Biochemist: What are the two sequences?

Structural biologist: The target is a putative restriction endonuclease domain-containing protein from Cyanophyceae, possibly just one domain of it: MIANPETLYLTPDEYLSCEEKSDIKHEYRQGEVYAVAGASNNHVLIAVNVITLLRNHLRGKGCRVYASDTKVKIESVNTYYYPDIAISCDERDRNLTQYICHPCLIIEVLSDSTEAFDRGDKFADYRRLESLKEYVLISQNTKRVDTFSKNEQEQWLLQSYQESEQLTLNTLEFSCLVSDIYEDITEPNE

The starting design is a 63-residue minibinder: MIFKRSPPGAFRAYDEKVDEIIEERGLTSDEEVRKLLKELFDKSTDAMEKMFLQTLLNLYKNQ

Here is the predicted structure of the unmutated complex.
């Protein structure tokens, strides 16, 4: 079927130029944009804890820690996402200004409104990145971290970590207590 | 009002334009407004306007 004129399509170039001027963030999927919801204070505090731990670990090792304002481009599916945290050790990303293309690790802090997407279609899109070796989902409702790690057979293996356990991110040769990720967060109130 | 609050600063003029057309045409239902937004998107040559209109349309996709 030839392109339908009723299709509501924005080009990637239109998206990128407009996104630079926008007061709110939008993710982009195959011609469509979606506003990014604001994060809770606990979401932000968890992200700060994780960034701090990773930045300290990666100092001097040739890897960069990117926070939530950096886009990840997934060219094979014409998509741009804002992960909460992305790690790239790839020199090709160093000169890019609007996005990165070769993260080895992505971390999402889950919210009630985004969890299904982060576990489902968003992860499916991220798996298109040949560089990606680990995908990390940090729960806010319980003190739990799920990791998906890519093995040599291109399979993604799930491992879950509870509060009392030690999280291991083998791609970065990194370990921390799960409880450190949740340092100083406020308990949900009624 | 499609957002419920003040639109983001970059979009304010576009939101005012849409509001004026809604009032001028006497549109009262979400279906009528969605049709207007699609019409304006199809006619637009302004990428910022197109992005604004599509953001609004996508807020209603799950209604």
């Amino acid at each position: 079927m030839i392109a339908n004129p009723e299709t509501l399509y924005l080009t990637p170039d239109e998206y990128l130029s407009c996104e630079e001027k926008s007061d709110i963030k939008h993710e982009y999927r195959q011609g469509e944009v979606y506003a990014v919801a604001g994060a809770s204070n606990n979401h932000v505090l968890i992200a700060v804890n994780v960034i701090t731990l990773l930045r300290n670990h990666l100092r001097g090792k040739g890897c960069r820690v990117y926070a939530s304002d950096t886009k990840v481009k997934i060219e094979s599916v014409n998509t741009y996402y804002y992960p909460d945290i992305a790690i790239s050790c790839d020199e090709r990303d160093r000169n890019l200004t609007q996005y990165i293309c070769h993260p080895c690790l992505i971390i999402e802090v889950l919210s009630d409104s985004t969890e299904a997407f982060d576990r489902g279609d968003k992860f499916a899109d991220y798996r298109r990145l040949e560089s990606l070796k680990e995908y990390v989902l940090i729960s806010q409702n319980t003190k739990r971290v799920d990791t998906f790690s890519k093995n040599e057979q291109e399979q993604w293996l799930l491992q879950s970590y509870q509060e009392s356990e030690q999280l291991t991110l083998n791609t970065l040769e990194f370990s921390c207590l799960v409880s450190d990720i949740y340092e100083d967060i406020t308990e949900p109130n009624e | 009002m499609i957002f419920k609050r003040s639109p983001p600063g970059a979009f304010r003029a576009y939101d005012e334009k849409v509001d004026e057309i809604i009032e001028e045409r006497g549109l009262t239902s979400d279906e009528e407004v969605r049709k207007l937004l699609k019409e304006l998107f199809d006619k637009s040559t302004d990428a910022m306007e197109k992005m604004f209109l599509q953001t609004l349309l996508n807020l209603y996709k799950n209604q």

Biochemist: Where does it sit?

Structural biologist: All structures and binding outcomes here come from prediction, not measurement. The site spans the target's N-terminal loop, a helix bearing E14 and C18, a loop around D23, and strand residues H26 and E32 to Y34. The binder's helix 3 makes most of the contacts.

Biochemist: What does the binder replacement M51F do?

Structural biologist: Predicted affinity is about the same, so the start remains the incumbent. Flexible M51 nestles among target L10, Y15, C18, E19, H26 and V33. The variant has no reliable pose, so whether a rigid ring fits there is uncertain.

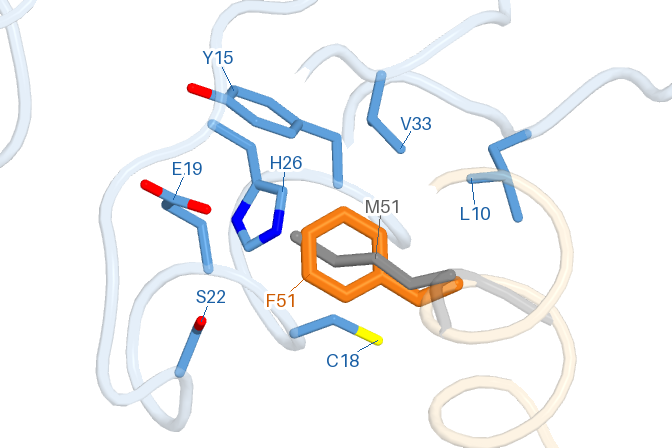
M51F near target L10, Y15, C18, H26 and V33, with the old side chain gray, the new one orange and target residues blue. Dashes in these pictures mark polar contacts in a single prediction; the discussion ignores those that don't recur across predictions.

Biochemist: And K35A/Q54N/T55M/K61R?

Structural biologist: This variant is expected to be a stronger binder and becomes the incumbent. N54's shorter amide keeps the hydrogen bonds to the backbone of target L8, G31 and V33. M55 gives up a hydrogen bond to target H26 but lies against H26 and A35. R61 preserves the salt bridge with target E32, and binder position 35 stays clear. No replacement can be credited alone.

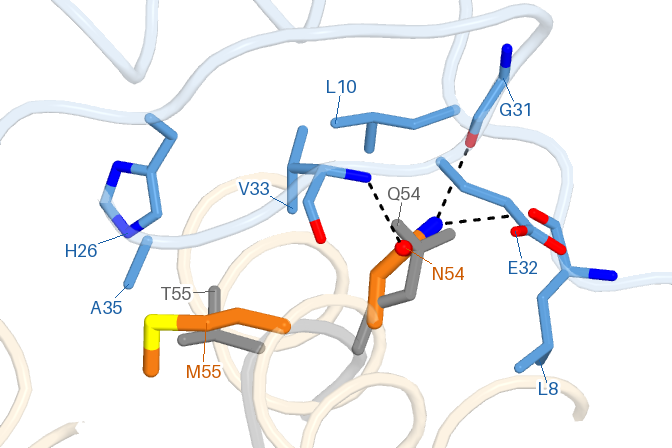
Q54N and T55M with target L8, H26, G31, V33 and A35.

Biochemist: What about D42E/A47R/K50E/N58D?

Structural biologist: Predicted affinity is far lower, and no dependable pose emerges. K50E puts an acid where lysine paired with target E14, so repulsion is plausible. N58D also removes the amide that can donate a hydrogen bond to target V33's backbone.

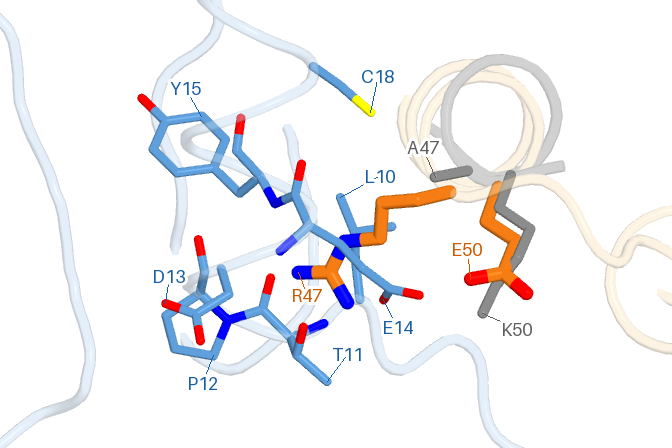
A47R and K50E overlaid on the earlier pose, near target L10, E14 and C18.

Biochemist: How does M1E/A10S/K38P/M48I fare?

Structural biologist: It is expected to be a much weaker binder, with its placement unresolved. Proline at 38 may disrupt helix 2, and branched isoleucine may not reproduce M48's fit against target C18 and K21.

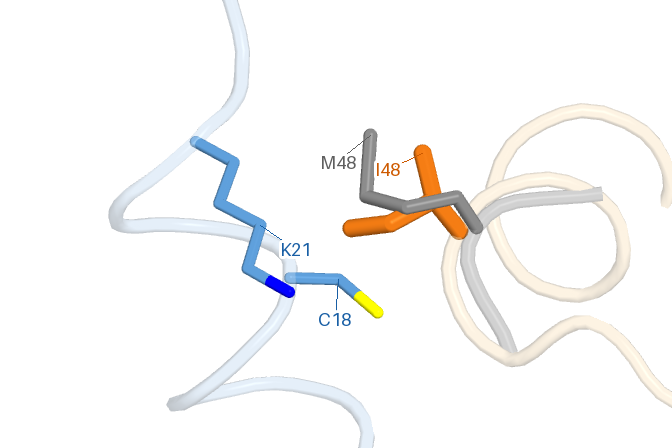
M48I overlaid on the earlier pose, beside target C18 and K21.

Biochemist: And P8Y/G9T/A47F/N54M?

Structural biologist: Predicted affinity drops sharply, leaving no trustworthy pose. Methionine cannot make N54's side-chain hydrogen bonds to the target backbone. That is a likely cost, though the bulkier residues at 8, 9 and 47 could also matter.

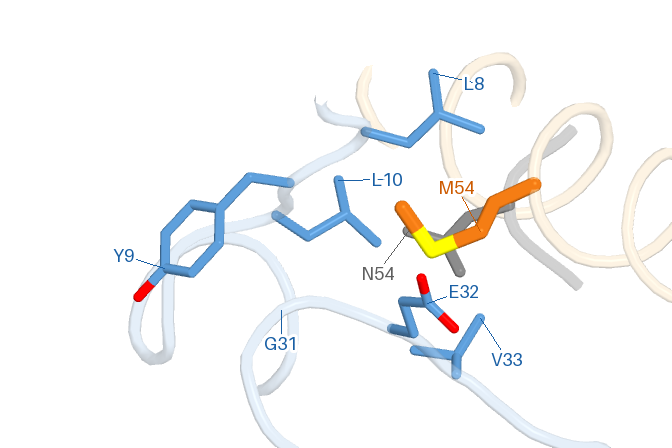
N54M with target L8, G31 and V33.

Biochemist: What happens with F3E/P8A/F41Y/N58F?

Structural biologist: A much weaker binder is expected, and its position is uncertain. Phenylalanine at 58 has no side-chain donor for target V33's backbone, while F41Y adds a hydroxyl near hydrophobic target L8. Either might contribute.

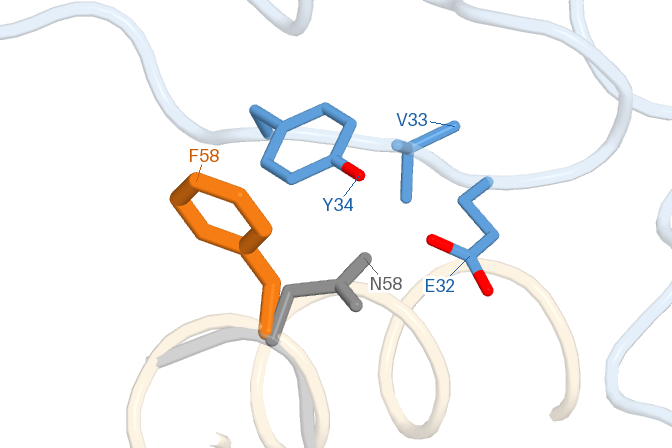
N58F overlaid on the earlier pose, near target E32, V33 and Y34.

Biochemist: And G9D/A47K/K50F/M55A?

Structural biologist: Predicted affinity is far lower, without a settled pose. K50F removes the charge paired with target E14, and alanine at 55 is probably too short to cover target H26.

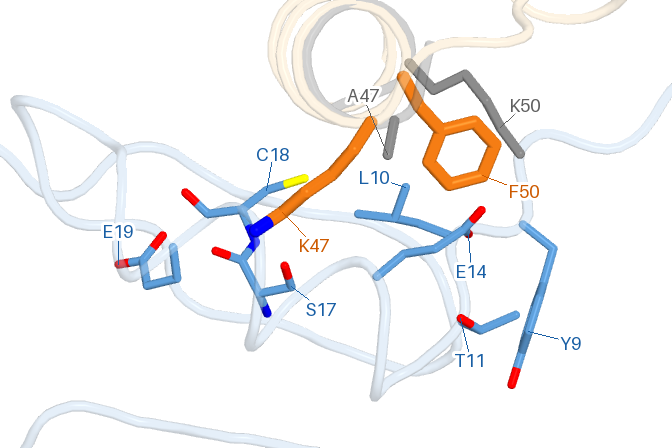
K50F and A47K overlaid on the earlier pose, near target L10, E14 and C18.

Biochemist: What does A10M/K38R/A47P/N58R give?

Structural biologist: It is expected to be a much stronger binder and takes over as incumbent. R58 retains the hydrogen bond to target V33's backbone and the contact with Y34. R38 now rests against target L8, P47 against E14, and M10 against S22 and D23, although the binder's backbone hydrogen bonds to D23 disappear. Broader packing may explain the gain, but the replacements are not separated.

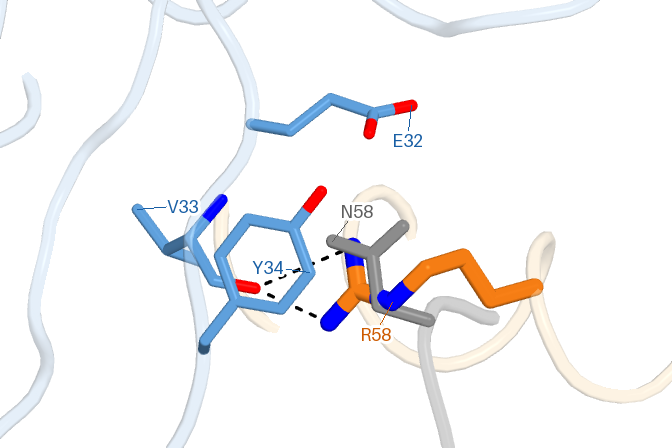
N58R with target E32, V33 and Y34.

Biochemist: What about R58K alone?

Structural biologist: Predicted affinity is much lower. The binder adopts another pose, and K58 has no stable partner. Positive charge alone seems insufficient: arginine and asparagine both offer flat hydrogen-bonding groups, which may suit target V33 and Y34.

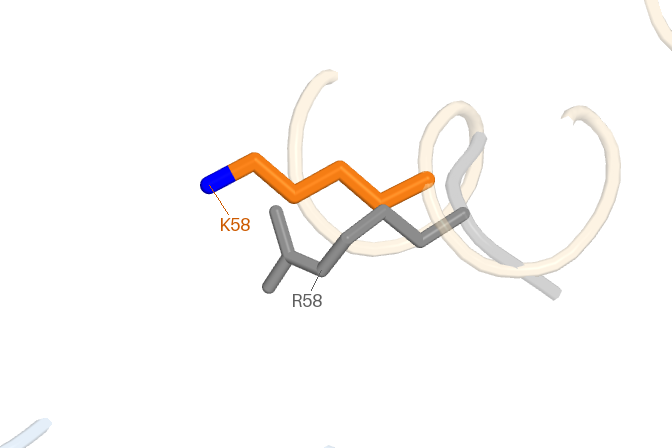
R58K, with the old binder overlaid on the new pose.

Biochemist: And M1L/N54T/L57I/R61S?

Structural biologist: That variant is expected to be a weaker binder. The pose shifts, and position 54's hydrogen bonds, 57's contacts with target T7 and L8, and 61's salt bridge all vanish. Threonine and serine may be too short to substitute.

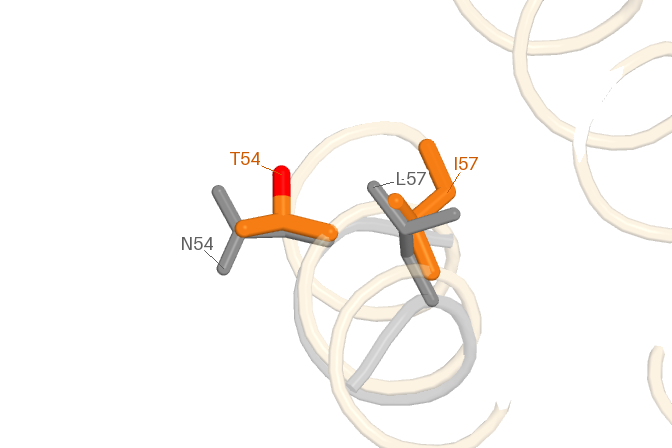
N54T and L57I, with the old binder overlaid on the new pose.

Biochemist: What does R34H do?

Structural biologist: Predicted affinity falls steeply, and the binder sits differently. R34, in helix 2, only grazes target E6, so the contacts do not explain such a loss. Attraction to that acid might matter.

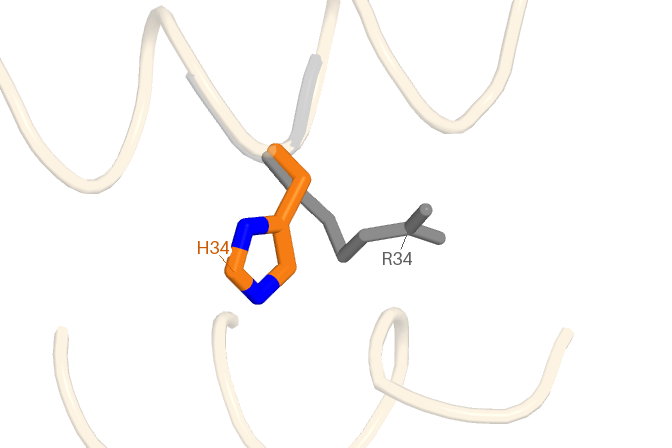
R34H, with the old binder overlaid on the new pose.

Biochemist: And R34P/F41I/N54R/L57T?

Structural biologist: A weaker binder is expected. In its altered pose, none of the new residues holds a contact. F41's ring no longer covers target L8 and Y9, and arginine may be too large for N54's place. Proline could also distort helix 2.

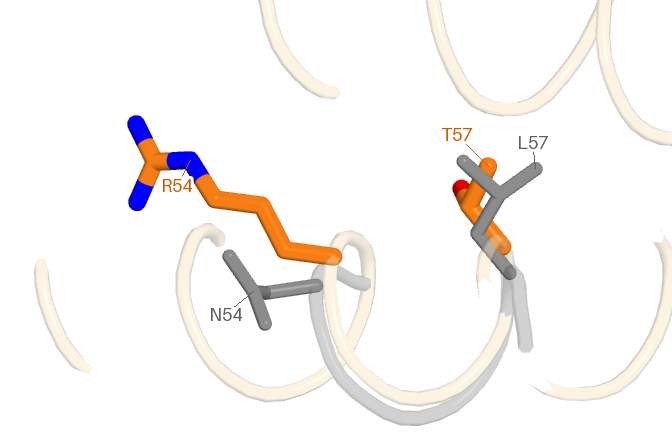
N54R and L57T, with the old binder overlaid on the new pose.

Biochemist: How does L57N fare?

Structural biologist: Predicted affinity is higher, making this the incumbent. Leucine lay against target T7 and L8; asparagine keeps L8 and hydrogen-bonds to the backbone of target E6. Satisfying that loop's backbone probably accounts for the gain.

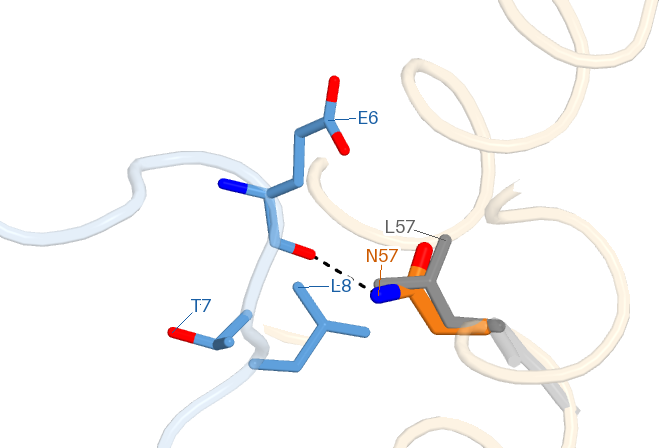
L57N with target E6, T7 and L8.

Biochemist: And G9E/E20R/D30P/L37A?

Structural biologist: It is expected to be a stronger binder and is carried forward. Position 37 only brushes target L8, before and after, and the others make no lasting contact. Elsewhere, binder P8 gains contact with target I24, F11 with H26, and R34 hydrogen-bonds to E6's backbone. The benefit seems indirect, perhaps from how the helices settle.

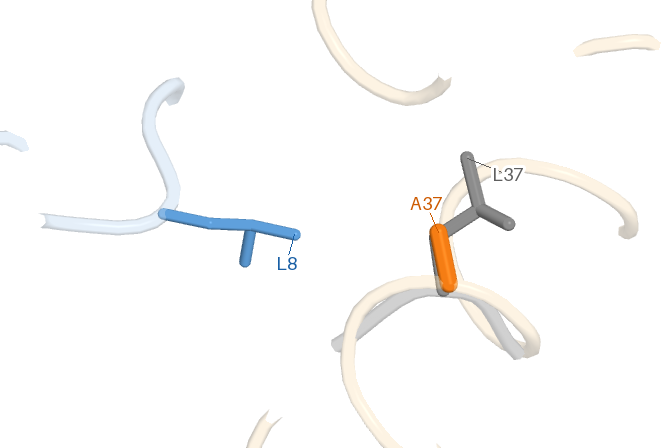
L37A beside target L8.

Biochemist: What about F11L/R34E/P47A/N57S?

Structural biologist: Predicted affinity is lower. L11 loses target H26, while A47 still touches target E14. E34 and S57 both lose hydrogen bonds to target E6, and R34's salt bridge goes too. Binder R38 switches from the backbone of target P5 and T7 to that of E6. A looser grip on this loop is a plausible cause.

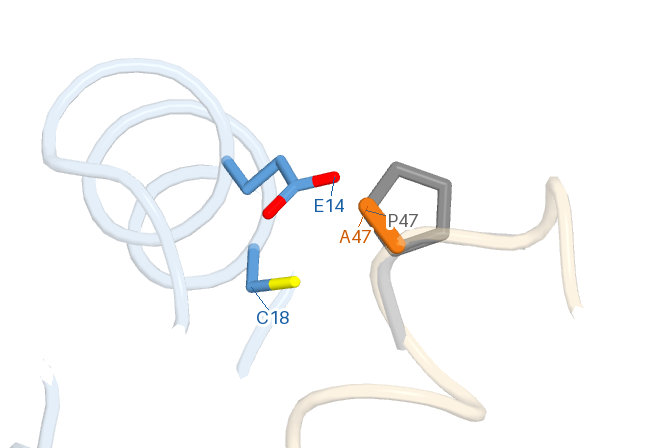
P47A with target E14 and C18.

Biochemist: And the binder's V33I?

Structural biologist: Predicted affinity is essentially unchanged, and the incumbent stays. Neither side chain at this helix 2 position engages the target.

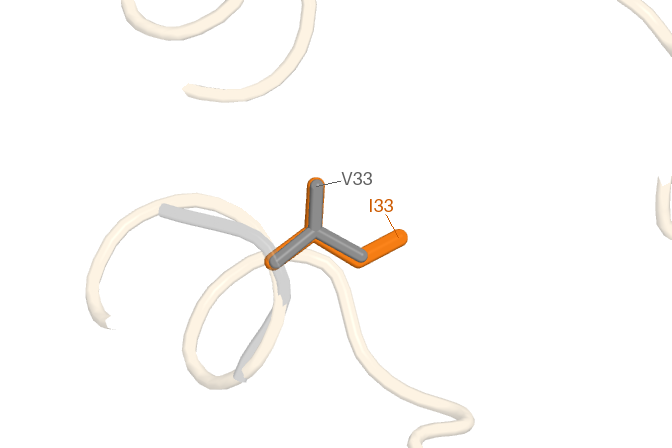
V33I, with no target residue close enough to draw.

Biochemist: What does E16A do?

Structural biologist: It is expected to bind about equally well and is not kept. This helix 1 position has no steady target partner with or without its charge.

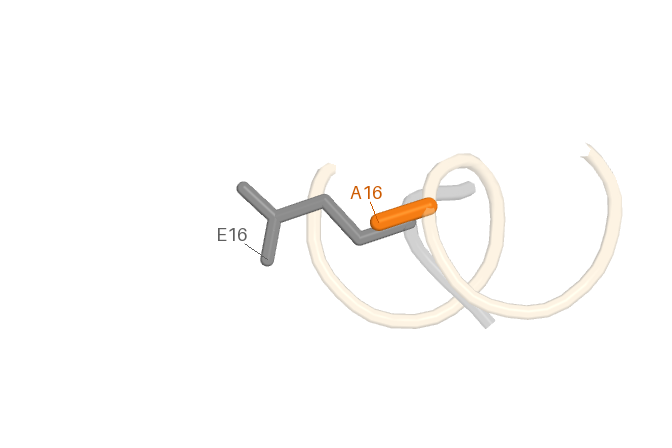
E16A, with no target residue close enough to draw.

Biochemist: And A37S/L53E/R58L/R61Y?

Structural biologist: This is expected to be a far weaker binder, with no credible pose. Leucine lacks R58's donor for target V33, and tyrosine cannot replace R61's salt bridge with target E32. L53E also puts a charge near target L8. Their separate effects are unknown.

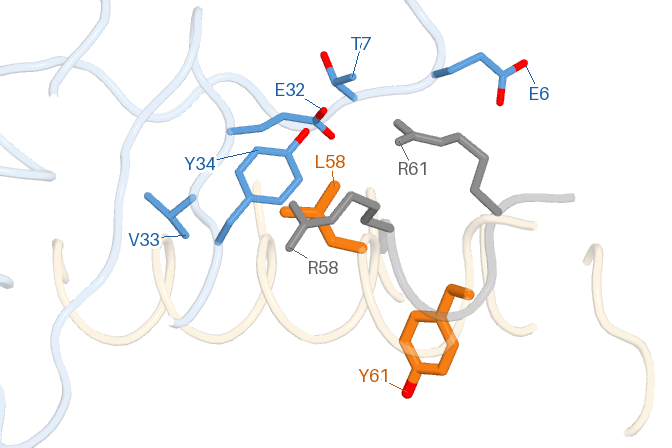
R58L and R61Y overlaid on the earlier pose, near target E6, E32, V33 and Y34.

Biochemist: Which design is best overall?

Structural biologist: The one combining K35A/Q54N/T55M/K61R, A10M/K38R/A47P/N58R, L57N and G9E/E20R/D30P/L37A. Its interface is confidently modelled, and its predicted affinity is far higher than the start's: MIFKRSPPEMFRAYDEKVDRIIEERGLTSPEEVRALARELFDKSTDPMEKMFLNMLNRLYRNQ

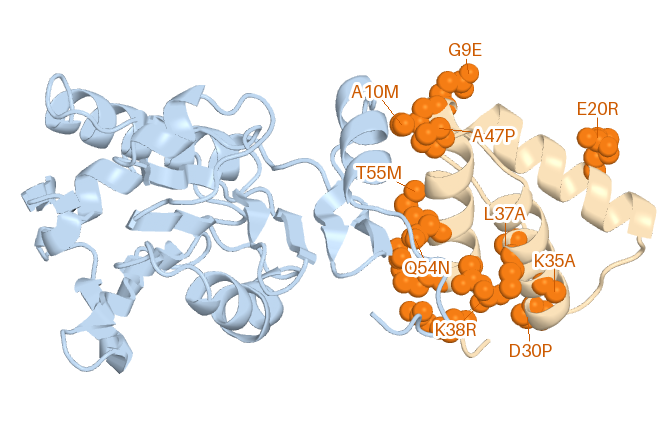
The final complex, target pale blue and binder pale orange, with side chains that differ from the start as orange spheres.

Biochemist: So what does this target want?

Structural biologist: The predictions favor side chains that hydrogen-bond to its backbone: binder N54 to target L8, G31 and V33, N57 to E6, R58 to V33, and R38 to P5 and T7. They favor positive residues facing its acids, with binder R34 at E6, K50 at E14 and R61 at E32. Hydrophobic packing comes from binder F41 on target L8 to L10, M48 and M51 around C18, and M55 and F11 on H26.

Single replacements support asparagine over leucine at 57 and argue against lysine at 58 or histidine at 34. Combined replacements suggest, less firmly, avoiding acids opposite target acids, nonpolar residues at 54 or 58, and proline in the middle of helix 2.